Designing a minibinder for flagellar assembly factor FliW

Target, FliW from Kineococcus: MSIASDTKPKIEFVSPLMGFDQHTAFEIEALDDDGMFFTMQSTSDPSLRLVLADPQPFYPDYDAVIDGDTAKSLQIEDEGDGAILAIVNMAQGMEKATMNLFAPIVVNPKAHRAVQAMLYGEDHPLDAPLNPPAS

Starting binder: DEEERRRIILLLSFMVAFINFIIREAEEVSDDEEAREIIEELKEIKEDLKEILKDPKKIKRVKPEVLDYIIRILRRSEDIVEERIWEKEKKQ

Here is the predicted structure of the unmutated complex.
Amino acid sequence: MSIASDTKPKIEFVSPLMGFDQHTAFEIEALDDDGMFFTMQSTSDPSLRLVLADPQPFYPDYDAVIDGDTAKSLQIEDEGDGAILAIVNMAQGMEKATMNLFAPIVVNPKAHRAVQAMLYGEDHPLDAPLNPPAS
Amino acid sequence: DEEERRRIILLLSFMVAFINFIIREAEEVSDDEEAREIIEELKEIKEDLKEILKDPKKIKRVKPEVLDYIIRILRRSEDIVEERIWEKEKKQ
């Protein structure tokens, strides 16, 4: 599956993104050739623009378990139908950027549907560093 | 050192993505001369980073001070672009 092959697919959230109840429709656009980073911009308020990252390259052991009701609401039929993306927080500069592994965005780009999943019961951090210090 | 090289690759990839993010914002204020200069400068840095990413030997030779220098350029560029966007919105 590749979100990066489409220029600006419109995605509809089946439930409002936390903190942005008035914004359900977004456009997602790739920020790199390898499909690691994306923008997600509200169609009703262009000033609302989020950066999303694929957590897999940064945290290979990350496993977001999406329940069956969520998969059904997104029309996910096969594992390849969905993508897991984390919201990136760059408020303290890019060198201190973090990703929210607790509440990822689950996207079905073919069905144009998304939701923010809250992964209760797992110990996933809200602020996982993109560039952790060297051990 | 394989883990260190992987972290450098991820950082460079994030830099390329962040450059594209800044360029898209700067295009909103493309009538501003400084914003146009930022777009052109960042395009050059992006091409250099992409060339480094394609060659494992160049990745091994990336020095931390070069990374810090690029980060400072990107931070300054984003600050300028955001200020120009805010100024444009304020005049409306």

All structures and outcomes described here come from computer prediction, and none has been measured.

1. The starting binder is the first parent, and its N20, in helix 1, hydrogen-bonds to the backbone of target L31. What follows from N to D at position 20? Result: The candidate ranks far worse, with no reliable bound structure. Aspartate cannot donate a side-chain hydrogen bond and adds charge near an acidic stretch of the target; either may be responsible.

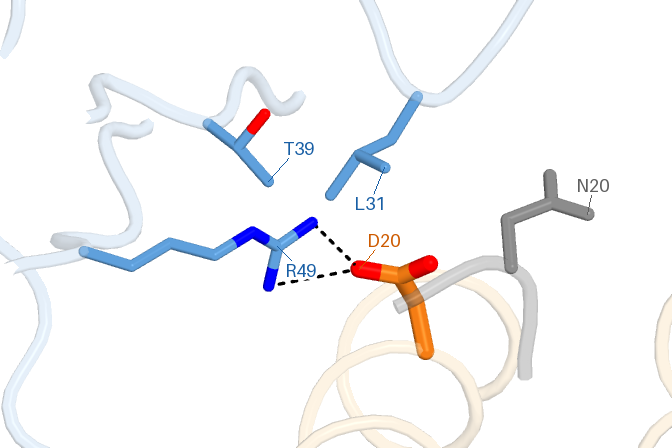
N to D at position 20 near target L31, with the old side chain gray, the new one orange and target residues blue. Only one of the repeated predictions is pictured each time, with dashes for its possible hydrogen bonds; only those that persist from model to model count as bonds in the text.

2. Binder R7 hydrogen-bonds to the backbone of target P133, while binder L10 rests against target P57 and F58. How do R to M at position 7 and L to F at position 10 fare together? Result: The predicted effect is strongly negative. The binder's placement becomes uncertain, so a lost hydrogen bond cannot be told apart from possible crowding by the ring.

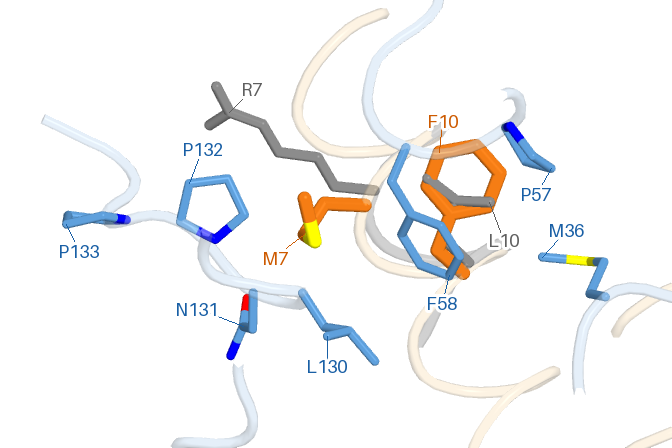
R to M at position 7 and L to F at position 10, near target P57, F58 and P133.

3. Binder F18 touches target M90 and M94. Binder R24 lies against target E29 and L31, forming a salt bridge with E29 and a hydrogen bond to the target's A30 backbone. What about F to I at position 18 with R to I at position 24? Result: This candidate ranks better and becomes the parent. I18 keeps both methionine contacts, while I24 only grazes target E29, L31, T39 and R49. The arginine's polar bonds appear dispensable, but the contacts do not explain the gain, and neither edit can be credited alone.

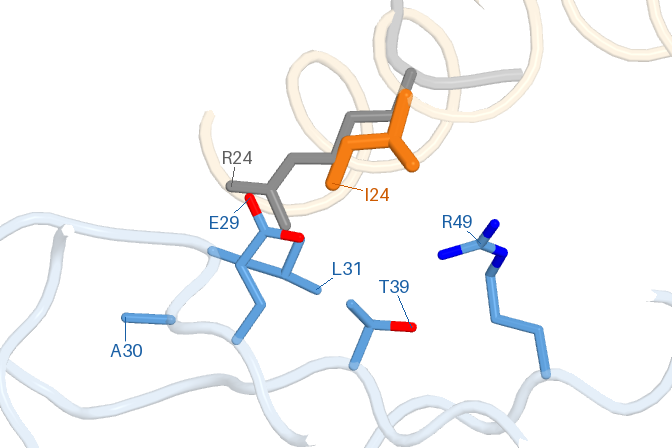
R to I at position 24, near target E29, A30, L31, T39 and R49.

4. Binder A17 sits against target L31 and F37. What does A to P at position 17 do? Result: It is predicted to impair binding severely, and no dependable complex emerges. Proline lacks the backbone hydrogen a helix needs and probably distorts helix 1 where it meets the target.

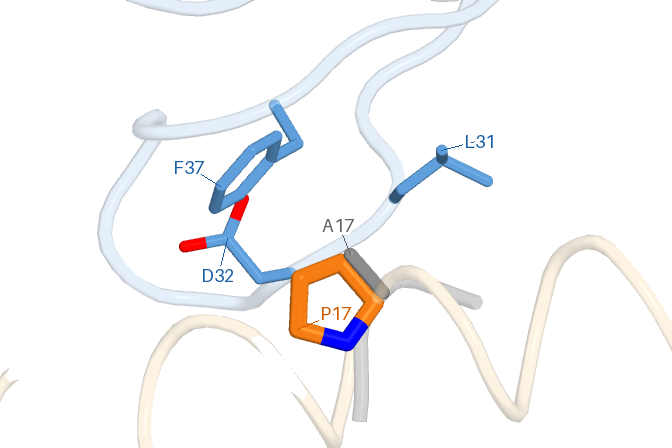
A to P at position 17, beside target L31, D32 and F37.

5. Binder F21 contacts target L31, T39, R49 and V51, and binder L74, in helix 4, touches target M94. Do F to Y at position 21 and L to V at position 74 matter? Result: The ranking is about the same, and the parent stays. Y21 keeps all those partners except T39, and V74 still reaches M94, suggesting that similar side chains can serve.

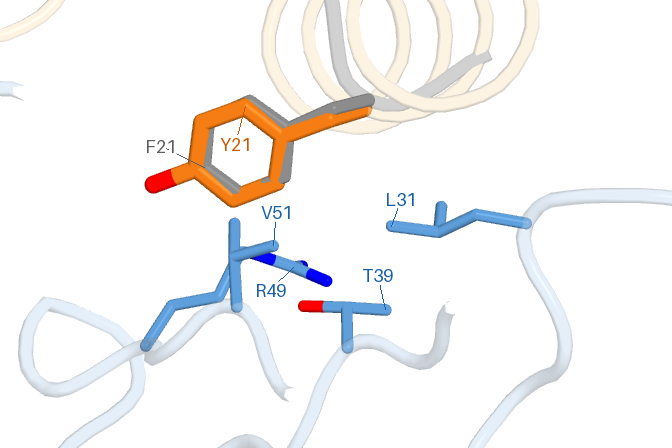
F to Y at position 21, among target L31, T39, R49 and V51.

6. Binder F14 nestles among target F37, M90, M94, A97 and L130. How does T compare, in the edit F to T at position 14? Result: The candidate is far inferior by the score. T14 retains only F37 and M94. Binder K50 also loses its salt bridge to target D33, and binder L74 leaves M94. Small, polar threonine probably leaves this hydrophobic pocket underfilled.

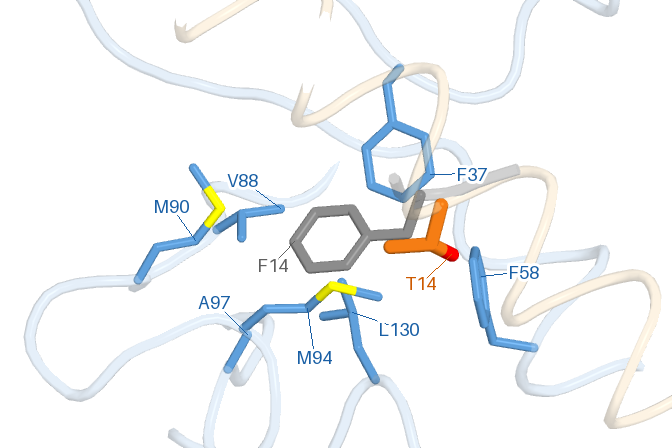
F to T at position 14, among target F37, M90, M94, A97 and L130.

7. Binder A17 meets target L31 and F37, and binder K50, in helix 2, pairs with target D33. What comes of A to Y at position 17 plus K to H at position 50? Result: The pair ranks much worse and cannot be docked with confidence. Tyrosine may be too large for alanine's space, though losing lysine's charge could contribute.

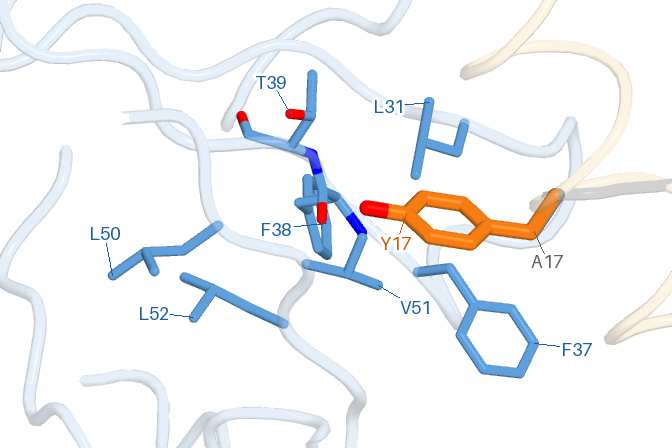
A to Y at position 17, overlaid on the parent's pose near target L31, F37, T39 and V51.

8. In this parent, L10 touches target F58, and F21 spans target L31, T39, R49 and V51. What happens with L to K at position 10 and F to I at position 21? Result: Binding is predicted to diminish sharply. K10 contacts target M36 and F58 and hydrogen-bonds to the P57 backbone, but I21 keeps only L31. Binder R6, S13 and M15 lose their contacts too, hinting that helix 1 seats differently.

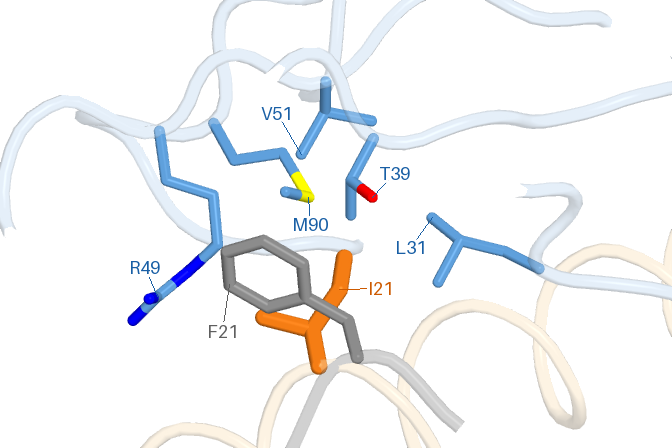
F to I at position 21, near target L31, T39, R49 and V51.

9. Binder A17 and N20 both touch target L31, with A17 also meeting target F37 and N20 bonding to the L31 backbone. How about A to L at position 17 and N to Q at position 20? Result: The predicted effect is heavily negative, leaving no trustworthy arrangement. Crowding at position 17 is again plausible, although the longer glutamine might also misplace the hydrogen bond.

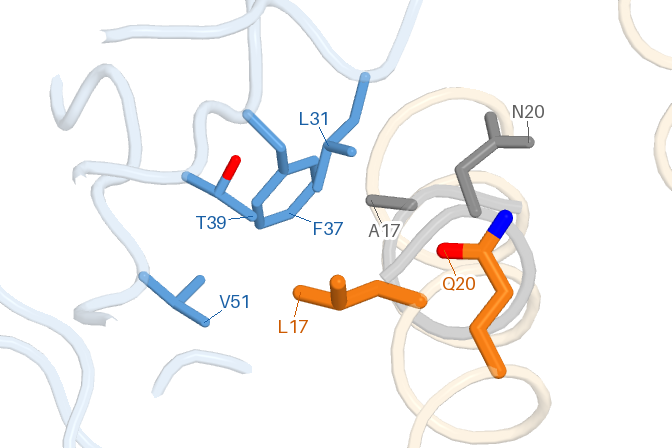
A to L at position 17 and N to Q at position 20, near target L31 and F37.

10. Binder S13 leans on target M36, beside binder F14 in its hydrophobic pocket. What do S to M at position 13 and F to M at position 14 bring? Result: The candidate ranks far worse. M13 keeps M36, but M14 loses target M90 and A97, and the salt bridges to target D33 and E95 disappear. As with threonine, the missing ring is a likely cause, though this pair does not isolate it.

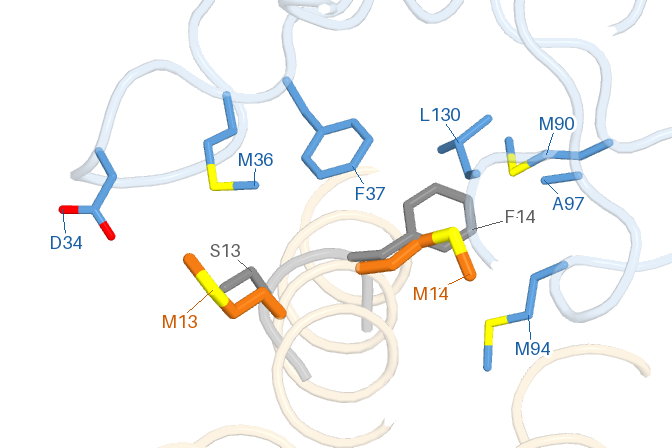
S to M at position 13 and F to M at position 14, near target M36, F37, M94 and L130.

11. Binder L74 lies against target M94. Does L to M at position 74 change anything? Result: The predicted effect is neutral, and the edit is not kept. M74 makes the same contact, so this position seems to accept various nonpolar shapes.

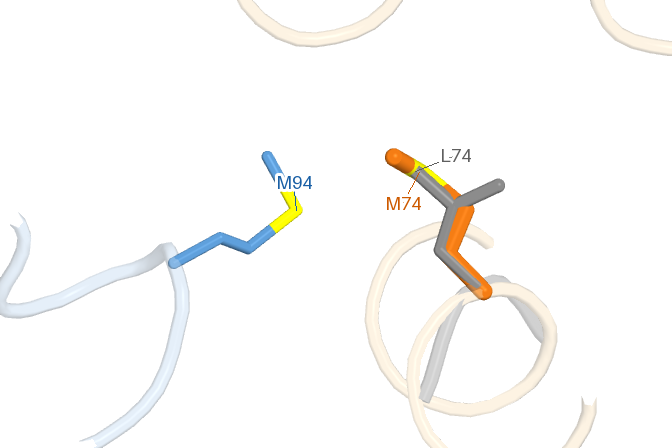
L to M at position 74, beside target M94.

12. Binder F21 covers target L31 and the strand residues T39, R49 and V51. What is the effect of F to A at position 21? Result: The edit is predicted to impair binding. A21 reaches only L31, and a salt bridge gained between binder E25 and target R49 apparently cannot replace the ring's broad coverage.

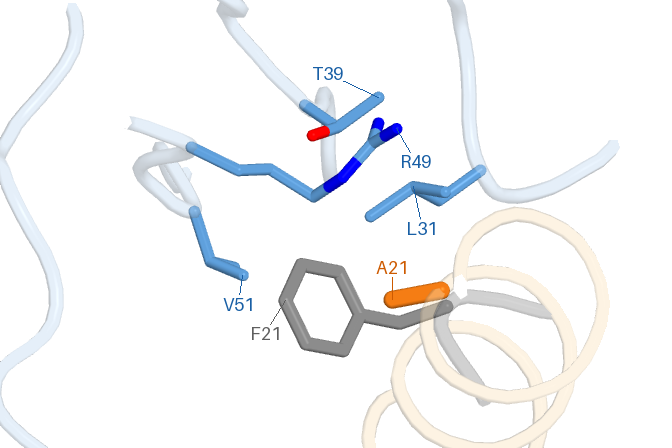
F to A at position 21, near target L31, T39, R49 and V51.

13. Binder R75, in helix 4, forms a salt bridge with target E95. Where does R to D at position 75 lead? Result: It is predicted to improve binding, and this candidate becomes the parent. D75 gives up the bridge, settles against target G93 and M94, and hydrogen-bonds to the M94 backbone. A short carboxylate may suit this loop's backbone better than a flexible arginine suits its acidic side chain.

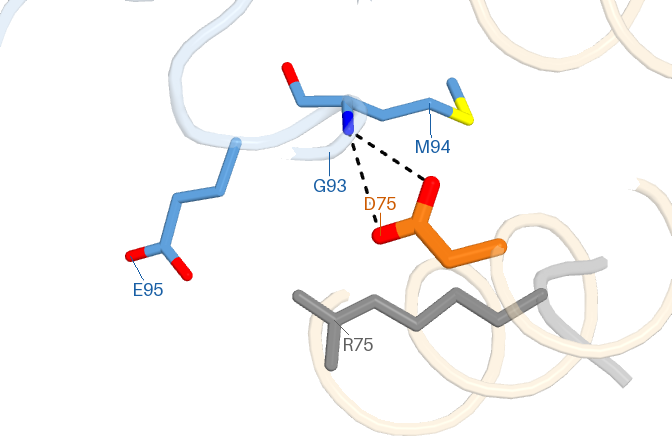
R to D at position 75, beside target G93, M94 and E95.

14. Binder I39, in helix 2, has no lasting target contact, and binder E89, in helix 4, just brushes target S47. What of I to V at position 39 with E to R at position 89? Result: The score is roughly level, so the parent remains. R89 rests against S47, while binder E28 loses its salt bridge to target R49. These changes may be minor or may cancel.

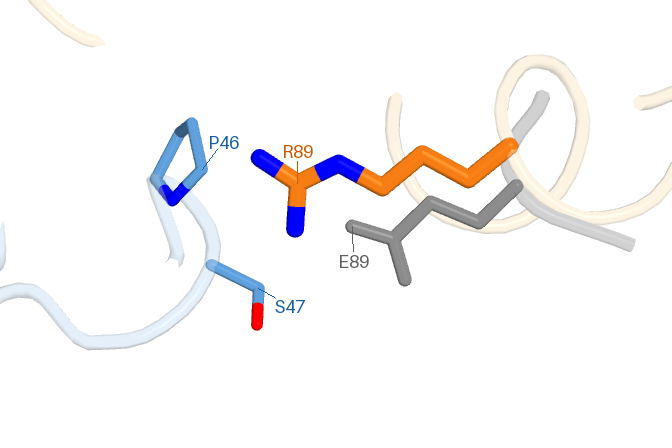
E to R at position 89, near target P46 and S47.

15. Binder E25 lies along target R49, whereas binder A35 makes no consistent contact. How do E to M at position 25 and A to V at position 35 perform? Result: They rank about even with the parent and are not carried forward. M25 still touches R49, and binder F21 gains target M90. Negative charge therefore seems unnecessary at position 25.

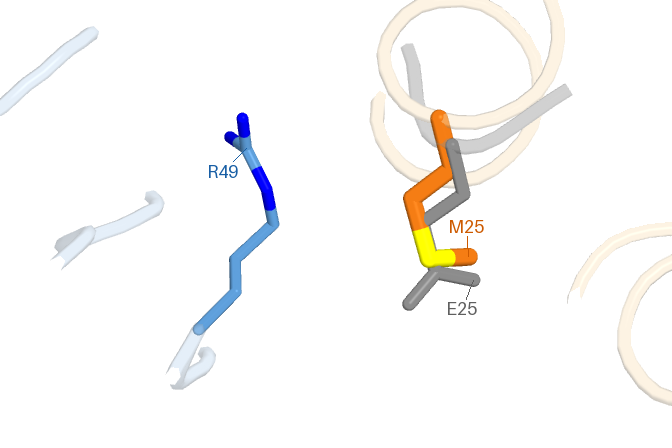
E to M at position 25, beside target R49.

16. Binder F21 covers the patch around target V51, and binder E78 has no regular target partner. What follows F to Y at position 21 with E to L at position 78? Result: Predicted binding hardly changes, and the parent stands. Y21 preserves the ring's contacts, while L78 only skims target M90, probably too lightly to matter.

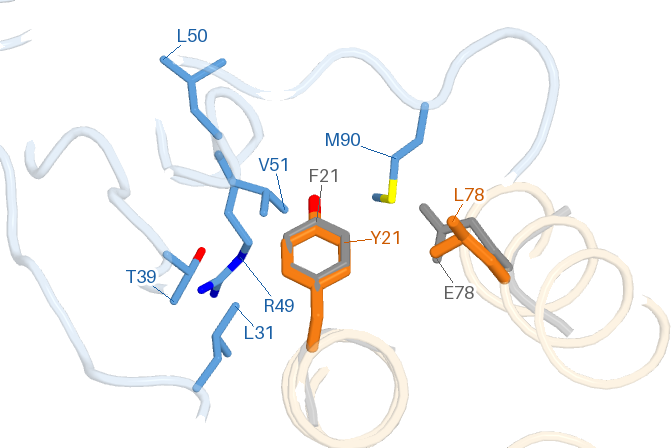
F to Y at position 21 and E to L at position 78, near target L31, R49, V51 and M90.

17. Binder S13 touches target M36, and binder F21 holds its usual patch. How does S to K at position 13 combine with F to Y at position 21? Result: The candidate is comparable by the score and is not adopted. Both positions keep their contacts, and K13 adds a salt bridge to target D34, perhaps too exposed to water to contribute much.

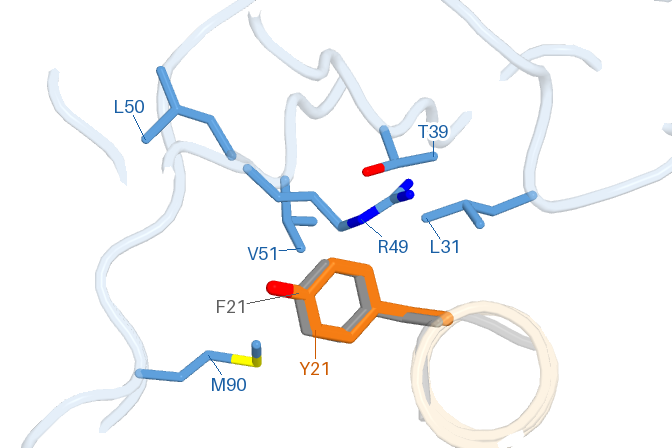
F to Y at position 21, with target L31, T39, R49, V51 and M90.

18. Binder E89 makes only glancing contact with target S47. What does E to S at position 89 do? Result: The ranking is essentially unchanged, and the parent is retained. S89 has no stable target contact, while binder F14 picks up target V88. Position 89 appears peripheral.

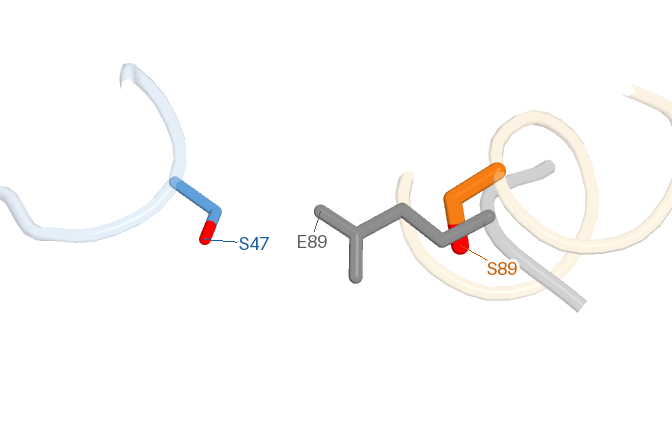
E to S at position 89, near target S47.

The best design is candidate 13, which ranks far better than the start and has a confidently predicted interface. It carries F to I at position 18, R to I at position 24 and R to D at position 75.

Final binder: DEEERRRIILLLSFMVAIINFIIIEAEEVSDDEEAREIIEELKEIKEDLKEILKDPKKIKRVKPEVLDYIIRILDRSEDIVEERIWEKEKKQ

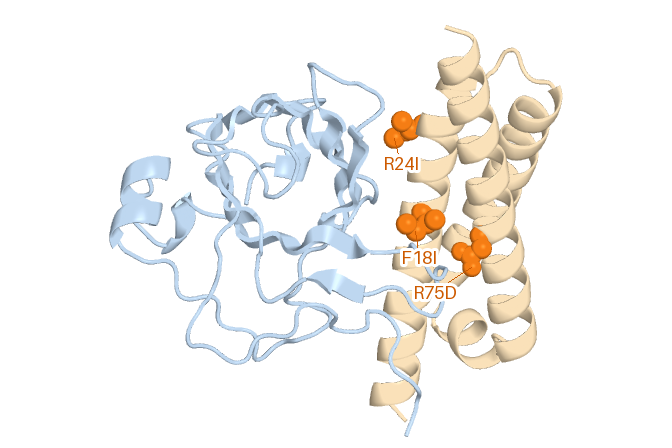
The final complex, with the target pale blue, the binder pale orange and side chains that differ from the start as orange spheres.

The predictions favor a binder whose helix 1 presents a closely fitted hydrophobic face: phenylalanine at 14 for the pocket around target F37, M90 and M94, small alanine at 17, and phenylalanine or tyrosine at 21 across the target's strands. Isoleucines at 18 and 24 are favored as a pair, and binder N20 is worth keeping for its bond to the target's L31 backbone. On helix 4, they favor a nonpolar residue at 74 and aspartate at 75 against the target's M94 loop.

They disfavor losing the ring at binder position 14 or 21, proline at 17 and aspartate at 20. Bulk at 17 and replacements of binder R7 or L10 also look risky, though that evidence comes only from paired edits. Binder positions 25 and 89 seem tolerant, and added salt bridges bring no evident predicted gain.